Q: A phenylalanine on a helix of the target, protein-UDP acetylgalactosaminyltransferase 7 from Pancrustacea, is ringed by side chains of this minibinder. Here are the sequences.

Target: MGDISQQLALKERMQCKSFQWFVDNVAYDLLRKYPELPPNLHWGEFRNAATSLCLDTMGHPAPNLMGVSQCHGFGNNQLVRLNSAGQLGVGERCVDADAQGIKLIFCRLGTVDGPWIYDEDTHVLKHKRFNKCVSLHPSSNQLQLLPCDPINNYQKWTFKQITPNW

Starting binder: SNYPDYEESYSFLGMKVERRRIGGEDLVFLYYKGEPVSVLTKKETISLIRIVKLRAMEEEVNEKEMEQAENVVDLLKNYLKNN

Modelled complex:
């Protein structure tokens, strides 16, 4: 007989510290570095309209250049998230840009803000500070920021939700 | 009850999660280094999943430890799917 009274007794007898105690005493270092994320607006494979290639970390740790690769449907290096604060991420890392290109970086500590605006109508991904859009170079497949051109399919990106392996 | 009884536990780096479904009441218990910590809410379960993943990443755990982390995460995800 499954005895629910034993489970209730265990629940009552637990002289629990609390989950907040665990956060404050065990996990405090992690949560200081990685604050709670706001809800994602979009997630999944981030596919380029012109090439059908996916944004990809290329298996490199941060900091390193992002690239594109054949969409494989397994998630991992291609499972991109965008939150309501403009943060674009892969796993516990973030995507930003500099003079060298589009980069996987360590997320800024203590914030969930990001530099990105994704236009739901044109599918361009614009960097707030540079006021330029993520573009895939047609011949080299290099990622770069260029003046936004919403009719240019190399600047159009769509999210396709997937069920990752893990 | 309409649900079969169920008990499962896994440990990772001093954290132990134990899921018990008895008589239709489905609970997750958190222990740390053998000491009871809390019965988890859904929000706390989601938070713990993230904490386990972050700890595994930050500690650069070995293959056995990564499997332990994955088992903890899977238990918690399955709990959320059922509740």
């Amino acid at each position: 007989m499954g005895d629910i009274s034993q489970q209730l007794a265990l629940k009552e007898r637990m002289q629990c510290k609390s989950f907040q105690w665990f956060v404050d005493n065990v996990a405090y270092d992690l949560l200081r570095k990685y604050p709670e994320l706001p809800p994602n607006l979009h997630w999944g494979e981030f596919r380029n309209a012109a090439t059908s290639l996916c944004l990809d970390t290329m298996g490199h740790p941060a900091p390193n250049l992002m690239g594109v690769s054949q969409c494989h449907g397994f998630g991992n290096n291609q499972l991109v998230r965008l939150n309501s604060a403009g943060q674009l991420g892969v796993g516990e890392r973030c995507v930003d840009a500099d003079a060298q290109g589009i980069k996987l970086i360590f997320c800024r500590l203590g914030t969930v803000d990001g530099p990105w605006i994704y236009d739901e109508d044109t599918h361009v991904l614009k960097h707030k500070r540079f006021n330029k859009c993520v573009s895939l170079h047609p011949s080299s497949n290099q990622l770069q920021l260029l003046p936004c051109d919403p009719i240019n399919n190399y600047q159009k990106w769509t999210f396709k939700q997937i069920t990752p392996n893990w | 009850s309409n649900y079969p009884d169920y008990e499962e536990s896994y440990s990772f780096l001093g954290m132990k999660v134990e899921r018990r479904r008895i008589g239709g009441e489905d609970l997750v218990f958190l222990y740390y280094k053998g000491e009871p910590v809390s019965v988890l809410t859904k929000k706390e379960t989601i938070s713990l999943i993230r904490i386990v993943k972050l700890r595994a990443m930050e500690e650069e755990v070995n293959e056995k430890e990564m499997e332990q982390a994955e088992n903890v995460v899977d238990l918690l995800k399955n709990y959320l799917k059922n509740n």

How do they meet?

A: The binder's sheet and first helix surround that residue, the target's Phe19, and its neighbor Phe22. All structures and outcomes here are computed, with no affinity measured. Each mutant carries substitutions in the running best, initially the starting binder.

Q: Do Arg50Ala and Glu70Met improve or worsen predicted binding?

A: They worsen it greatly, leaving no reliable pose. On the binder's first helix, Arg50 hydrogen-bonds to the backbone of the target's Tyr34 and Pro35 and pairs with its Glu92. Alanine can do neither, which is the likelier cause, since Glu70 has no steady contact to lose.

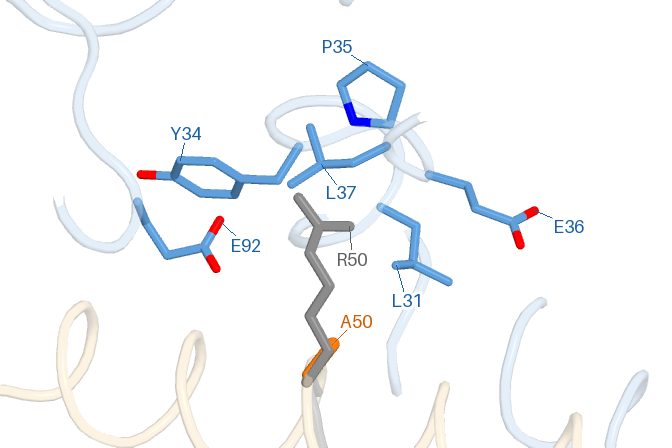
Arg50Ala laid onto the earlier pose near Tyr34, Pro35 and Glu92, with the old side chain gray, the new one orange and target residues blue. In every panel, a dashed line is a polar contact in that particular model; the description keeps to bonds found in a majority of the models.

Q: Is the Ser38Ala, Ser47Leu mutant predicted to bind worse than the running best?

A: No, they're comparable, so it is set aside. Ala38 still lies against the target's Ser18 and Phe19, and Leu47 against Phe19, suggesting that neither serine's hydroxyl is essential.

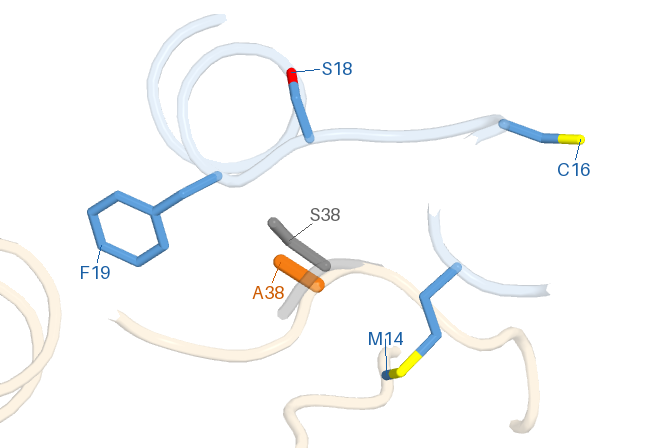
Ser38Ala beside the target's Ser18 and Phe19.

Q: Would Leu30Phe with Pro36Phe outcompete the running best?

A: Plausibly not; they look evenly matched, and neither substitution is kept. In the binder's sheet, Phe30 retains leucine's contacts with the target's Phe19 and Phe22, while position 36 trades the target's Met14 for Lys11 and Cys16.

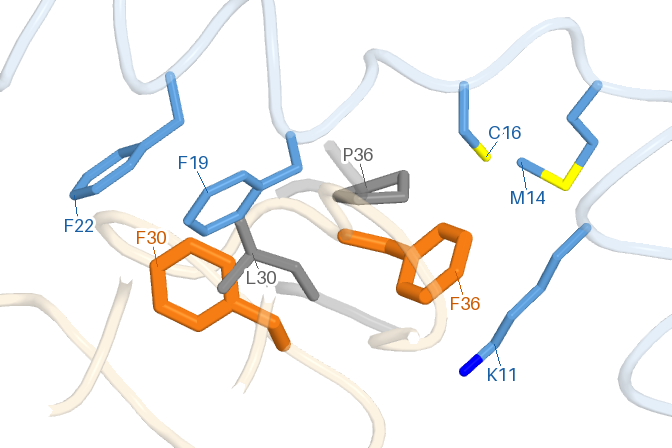
Pro36Phe and Leu30Phe with the target's Lys11, Met14, Cys16, Phe19 and Phe22.

Q: What do Ser38Phe and Leu54Lys do to predicted binding?

A: They weaken it sharply, and no dependable pose emerges. Phenylalanine may crowd the target's Ser18 and Phe19, where serine and alanine fit. Lysine brings charge to where the binder's Leu54 meets the target's Leu30 and Tyr34. Either could be responsible.

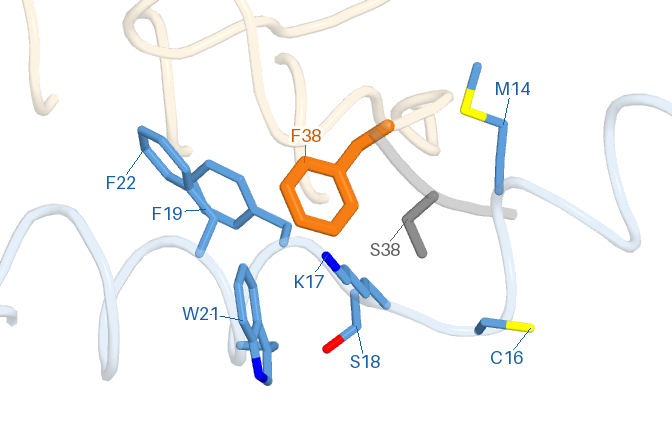
Ser38Phe near the target's Ser18, Phe19 and Phe22.

Q: Is the Gly23Ala, Val39Ile mutant expected to bind worse?

A: No, about equally, so the running best stays. Ala23, in a binder loop, now touches the target's Ile4, and Ile39 reaches its Met14 as well as Lys11. The added packing apparently counts for little.

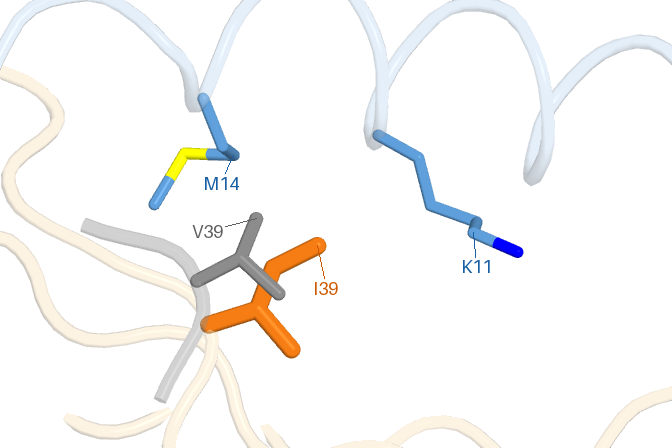
Val39Ile beside the target's Lys11 and Met14.

Q: Would a mutant with Leu27Phe, Pro36Val and Leu48Lys outcompete the running best?

A: No, it is predicted to lose badly, with no credible pose. The binder's Leu48 rests on the target's Phe19 and Phe22, an unwelcoming place for a charge. That makes lysine a suspect, though the strand substitutions facing the target's Gln7 and Met14 may contribute.

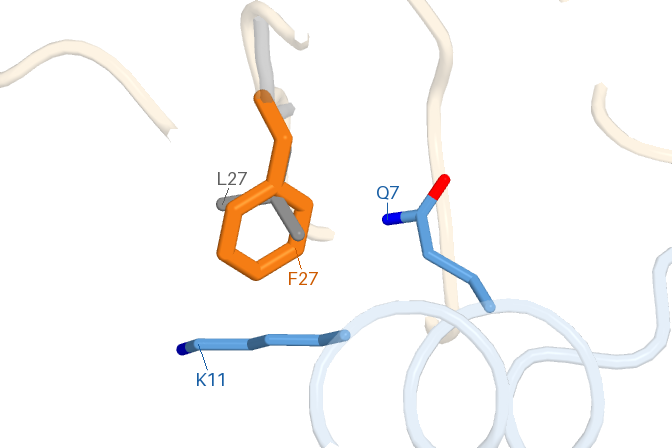
Leu27Phe laid onto the earlier pose near the target's Gln7 and Lys11.

Q: Can you tell me whether Ile22Val with Glu44Thr improves or worsens binding?

A: Neither; the prediction looks neutral, and the pair is dropped. Val22, on a binder strand, holds the target's Ile4 and Gln7 but lets go of Gly2 and Asp3. Thr44 touches the target's Phe19 as glutamate does, so that charge seems dispensable.

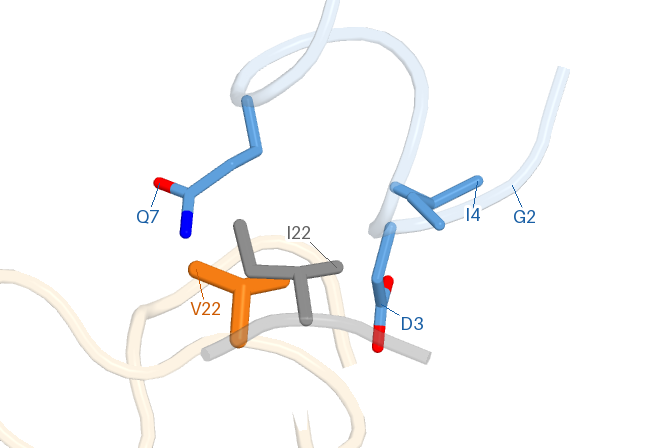
Ile22Val beside the target's Gly2, Asp3, Ile4 and Gln7.

Q: Is the Ile22Ala, Glu58Ala mutant worse at binding?

A: Yes, it is predicted to be worse, and its pose is uncertain. Alanine at the binder's position 58 cannot form glutamate's salt bridge with the target's Lys33 or its hydrogen bond to Tyr34. Position 22 also shrinks further than with valine, so the blame cannot be divided.

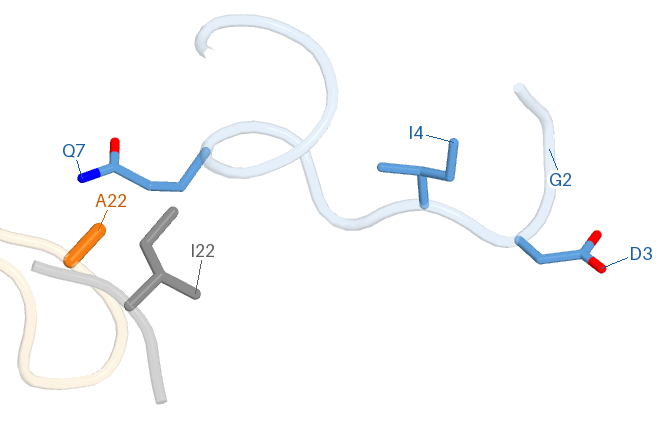
Ile22Ala near the target's Ile4 and Gln7.

Q: Would Met15Tyr, Ser38Ala and Ala69Met together outcompete the running best?

A: Plausibly not; the prediction is a draw, so nothing carries forward. Tyr15 takes over methionine's contact with the target's Phe22, and Ala38 keeps Ser18 but not Phe19. Met69, on the binder's second helix, finds no steady partner.

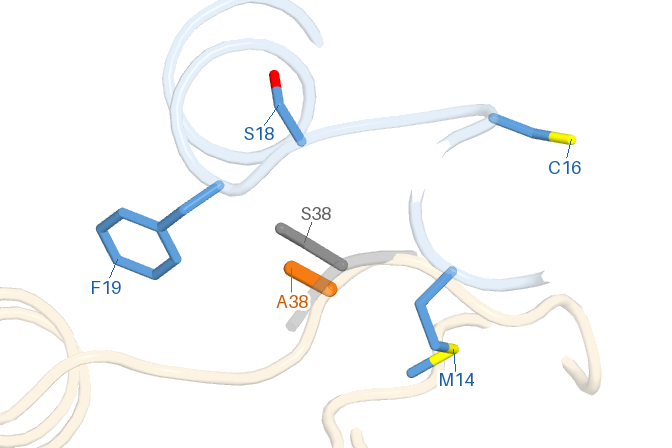
Ser38Ala with the target's Ser18 and Phe19.

Q: Do Glu63Leu and Glu70Tyr improve or worsen predicted binding?

A: They improve it, and this becomes the running best. Neither glutamate on the binder's second helix has a steady contact. Leu63 now nestles against the target's Gly73, Phe74 and Ile162, with backbone hydrogen bonding to Phe74, while Tyr70 lies on its Pro164 and Trp166. The binder's Lys53 and Ala56 also reach Trp166. Covering this largely nonpolar surface seems to outweigh losses elsewhere, including the salt bridge from the binder's Arg50, though neither substitution can be credited alone.

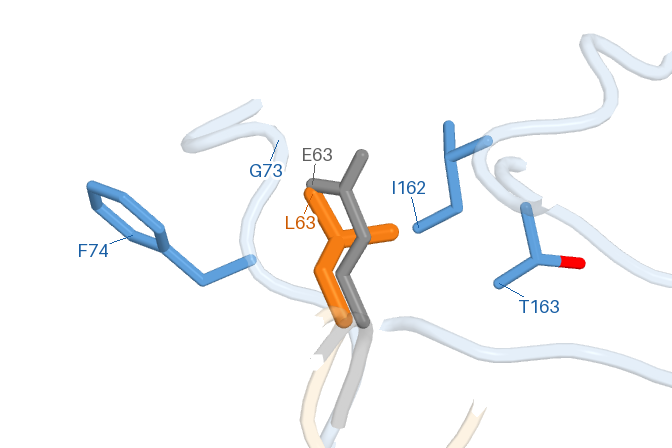
Glu63Leu near the target's Gly73, Phe74 and Ile162, with the old binder laid onto the new pose.

Q: Is the Glu25Arg, Lys53Arg, Val61Glu mutant predicted to bind worse?

A: Yes, far worse, and the pose shifts. Arg25 gives up glutamate's salt bridge with the target's Lys11. Arg53 only grazes the target's Trp166, where lysine packs against both it and Leu37. The binder's loop at position 61 also loses its backbone pairing with the target's Asn76. Any of these could matter.

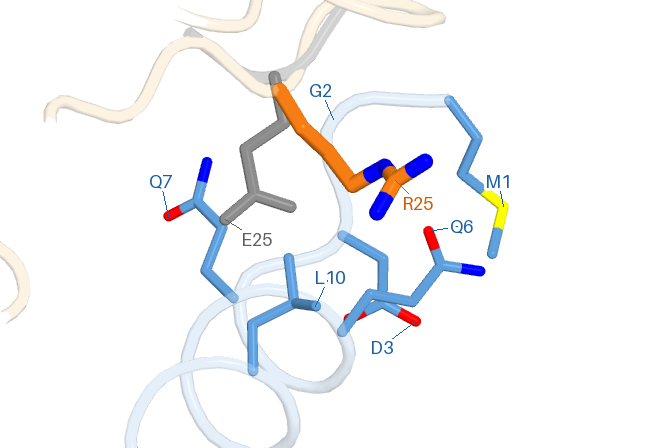
Glu25Arg near the target's Asp3 and Gln7, with the old binder laid onto the new pose.

Q: Would Met15Tyr, Leu30Phe and Met66Leu together outcompete the running best?

A: Yes, plausibly they would, and this mutant becomes the running best. Tyr15 and Phe30 keep their positions' aromatic partners, Phe22 on the target for both and Phe19 for Phe30. Leu66, on the second helix, stays on the target's Trp43 and Thr163 and exchanges Trp166 for Pro164. A snugger fit is possible, but such similar contacts don't explain the gain, and the first two substitutions each appeared in neutral mutants earlier.

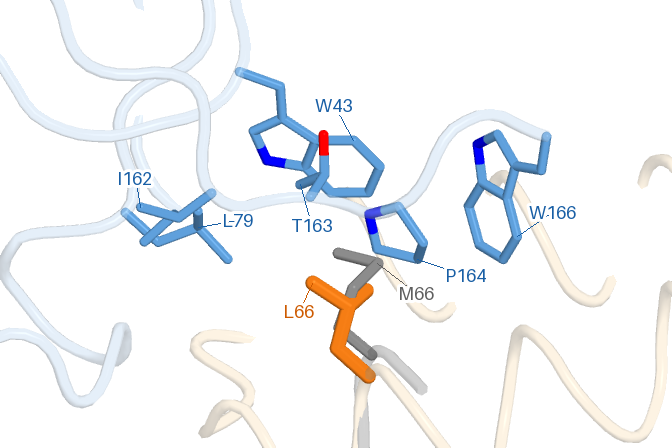
Met66Leu among the target's Trp43, Thr163, Pro164 and Trp166.

Q: How do Glu58Gly, Glu59Phe and Tyr70Leu affect predicted binding?

A: They worsen it greatly, with no trustworthy pose. Glycine removes the binder's salt bridge with the target's Lys33 and may loosen the first helix's end. Leucine replaces the ring lying on the target's Pro164 and Trp166. The binder's Glu59 merely brushes the target's Gly91, so phenylalanine's part is unclear.

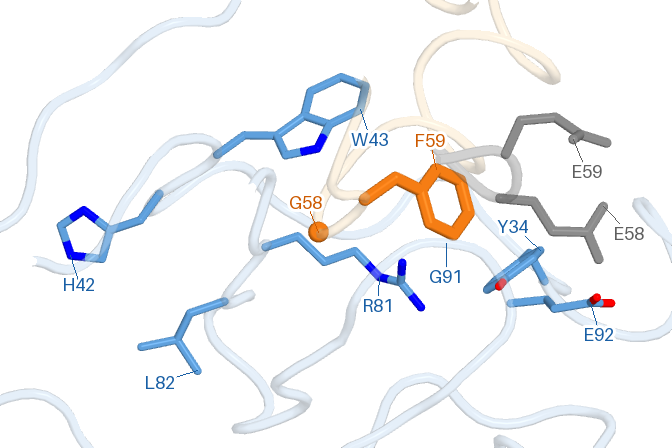
Glu58Gly and Glu59Phe laid onto the earlier pose near the target's Tyr34, Gly91 and Glu92.

Q: Is the Phe30Ile, Lys77Ile mutant expected to bind worse than the running best?

A: Yes, much worse, in a shifted pose. Ile30 touches the target's Phe22 but misses Phe19, whereas leucine and phenylalanine can reach both; branching near the backbone may fit poorly. Ile77 packs against the target's Trp166 but cannot make lysine's hydrogen bond to its backbone. Both losses may count.

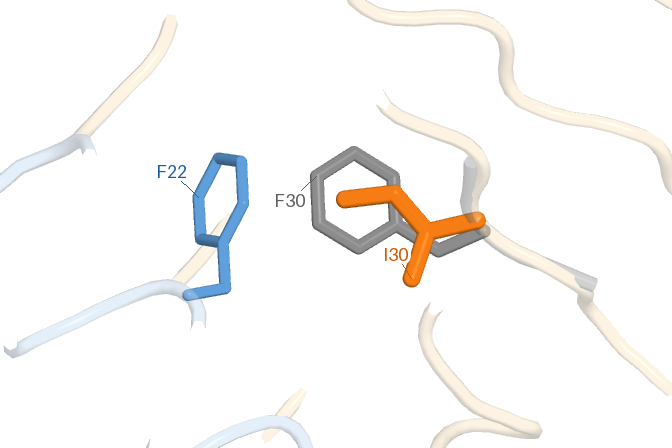
Phe30Ile beside the target's Phe22, with the old binder laid onto the new pose.

Q: Would Leu27Glu with Ala69Val outcompete the running best?

A: No, plausibly it would lose. Glu27 gains a hydrogen bond to the target's Gln7 and a salt bridge with Lys11. Val69 still touches the target's Trp166, but the binder's Ala56 and Tyr70 no longer do, hinting that valine's bulk disturbs that packing.

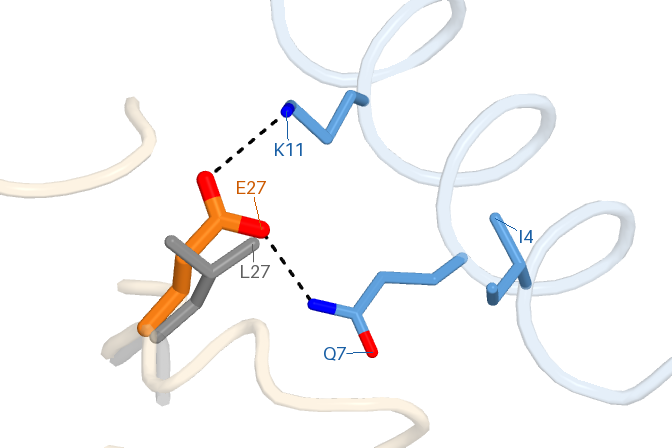
Leu27Glu beside the target's Gln7 and Lys11.

Q: Do Asp5Asn and Leu40Glu improve or worsen predicted binding?

A: Neither; they look neutral and are not kept. Binder position 5 has no steady contact either way. Glu40, in a loop, gives up leucine's contact with the target's Phe19, while the binder's Val37 picks up Phe19 and Phe22, perhaps compensating.

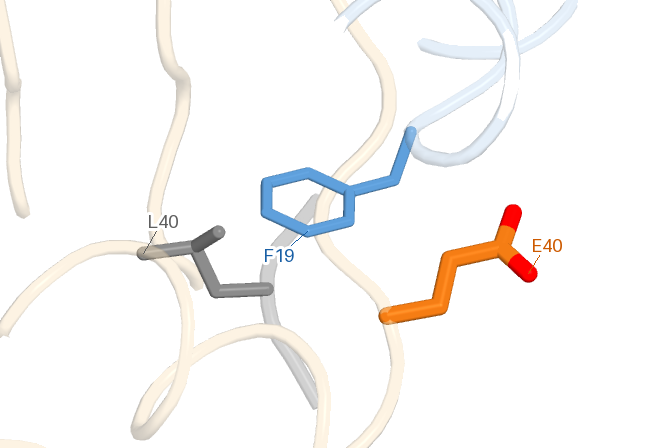
Leu40Glu near the target's Phe19.

Q: Is the Ile22Val, Leu54Met, Ala69Leu mutant predicted to bind worse?

A: Yes, far worse. Val22, tolerated earlier, touches the target's Ile4 and Gln7. Met54 keeps the target's Leu30 and Tyr34 but loses Leu37. Leu69 reaches the target's Trp43 and Trp166, while the binder's Ala56 and Tyr70 again lose Trp166. Crowding there is a reasonable but unproven explanation.

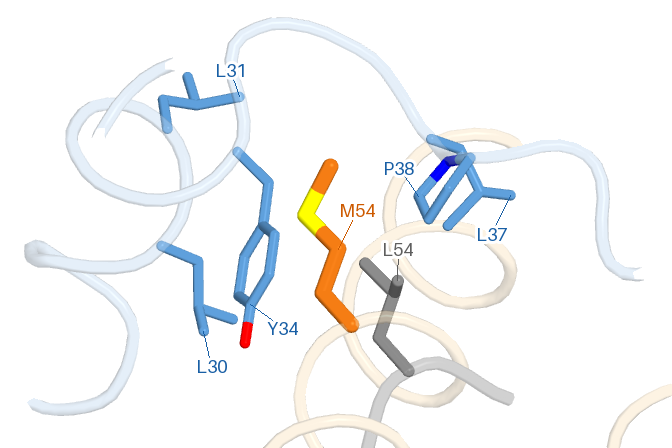
Leu54Met among the target's Leu30, Tyr34 and Leu37.

Q: Which design is best overall?

A: The one carrying Met15Tyr, Leu30Phe, Glu63Leu, Met66Leu and Glu70Tyr. It is predicted to bind far better than the start, with a confidently modelled interface.

Final binder: SNYPDYEESYSFLGYKVERRRIGGEDLVFFYYKGEPVSVLTKKETISLIRIVKLRAMEEEVNLKELEQAYNVVDLLKNYLKNN

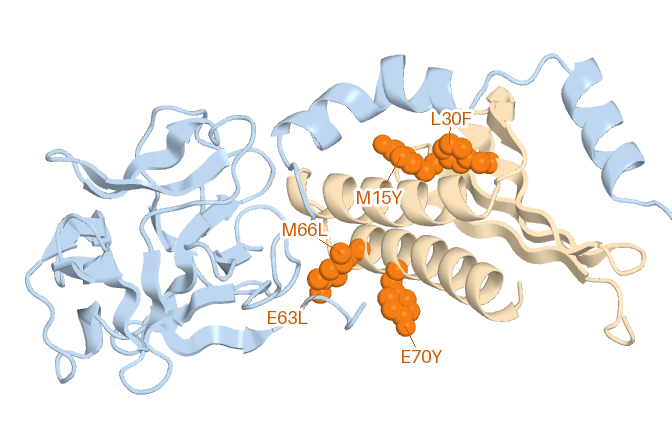
The final complex, with the target pale blue, the binder pale orange and side chains that differ from the start as orange spheres.

Q: What does this target want from a binder?

A: The predictions favor nonpolar cover across several patches. The binder's Phe30, Leu48 and Ile51 meet the target's Phe19 and Phe22 patch, and its Leu54 meets the target's Leu30, Tyr34 and Leu37. Its Leu63, Leu66 and Tyr70 extend the interface over the target's Phe74, Trp43, Pro164 and Trp166.

They also favor keeping the binder's polar anchors: Arg50 to the backbone of the target's Tyr34 and Pro35, Glu58 to its Lys33, and Lys77 to its Trp166 backbone. Binder positions 38 and 69 appear best left small, the latter once Trp166 is engaged. Lysine at 48 or 54, isoleucine at 30 and removal of those anchors look best avoided, though each comes with other substitutions, so these remain inferences.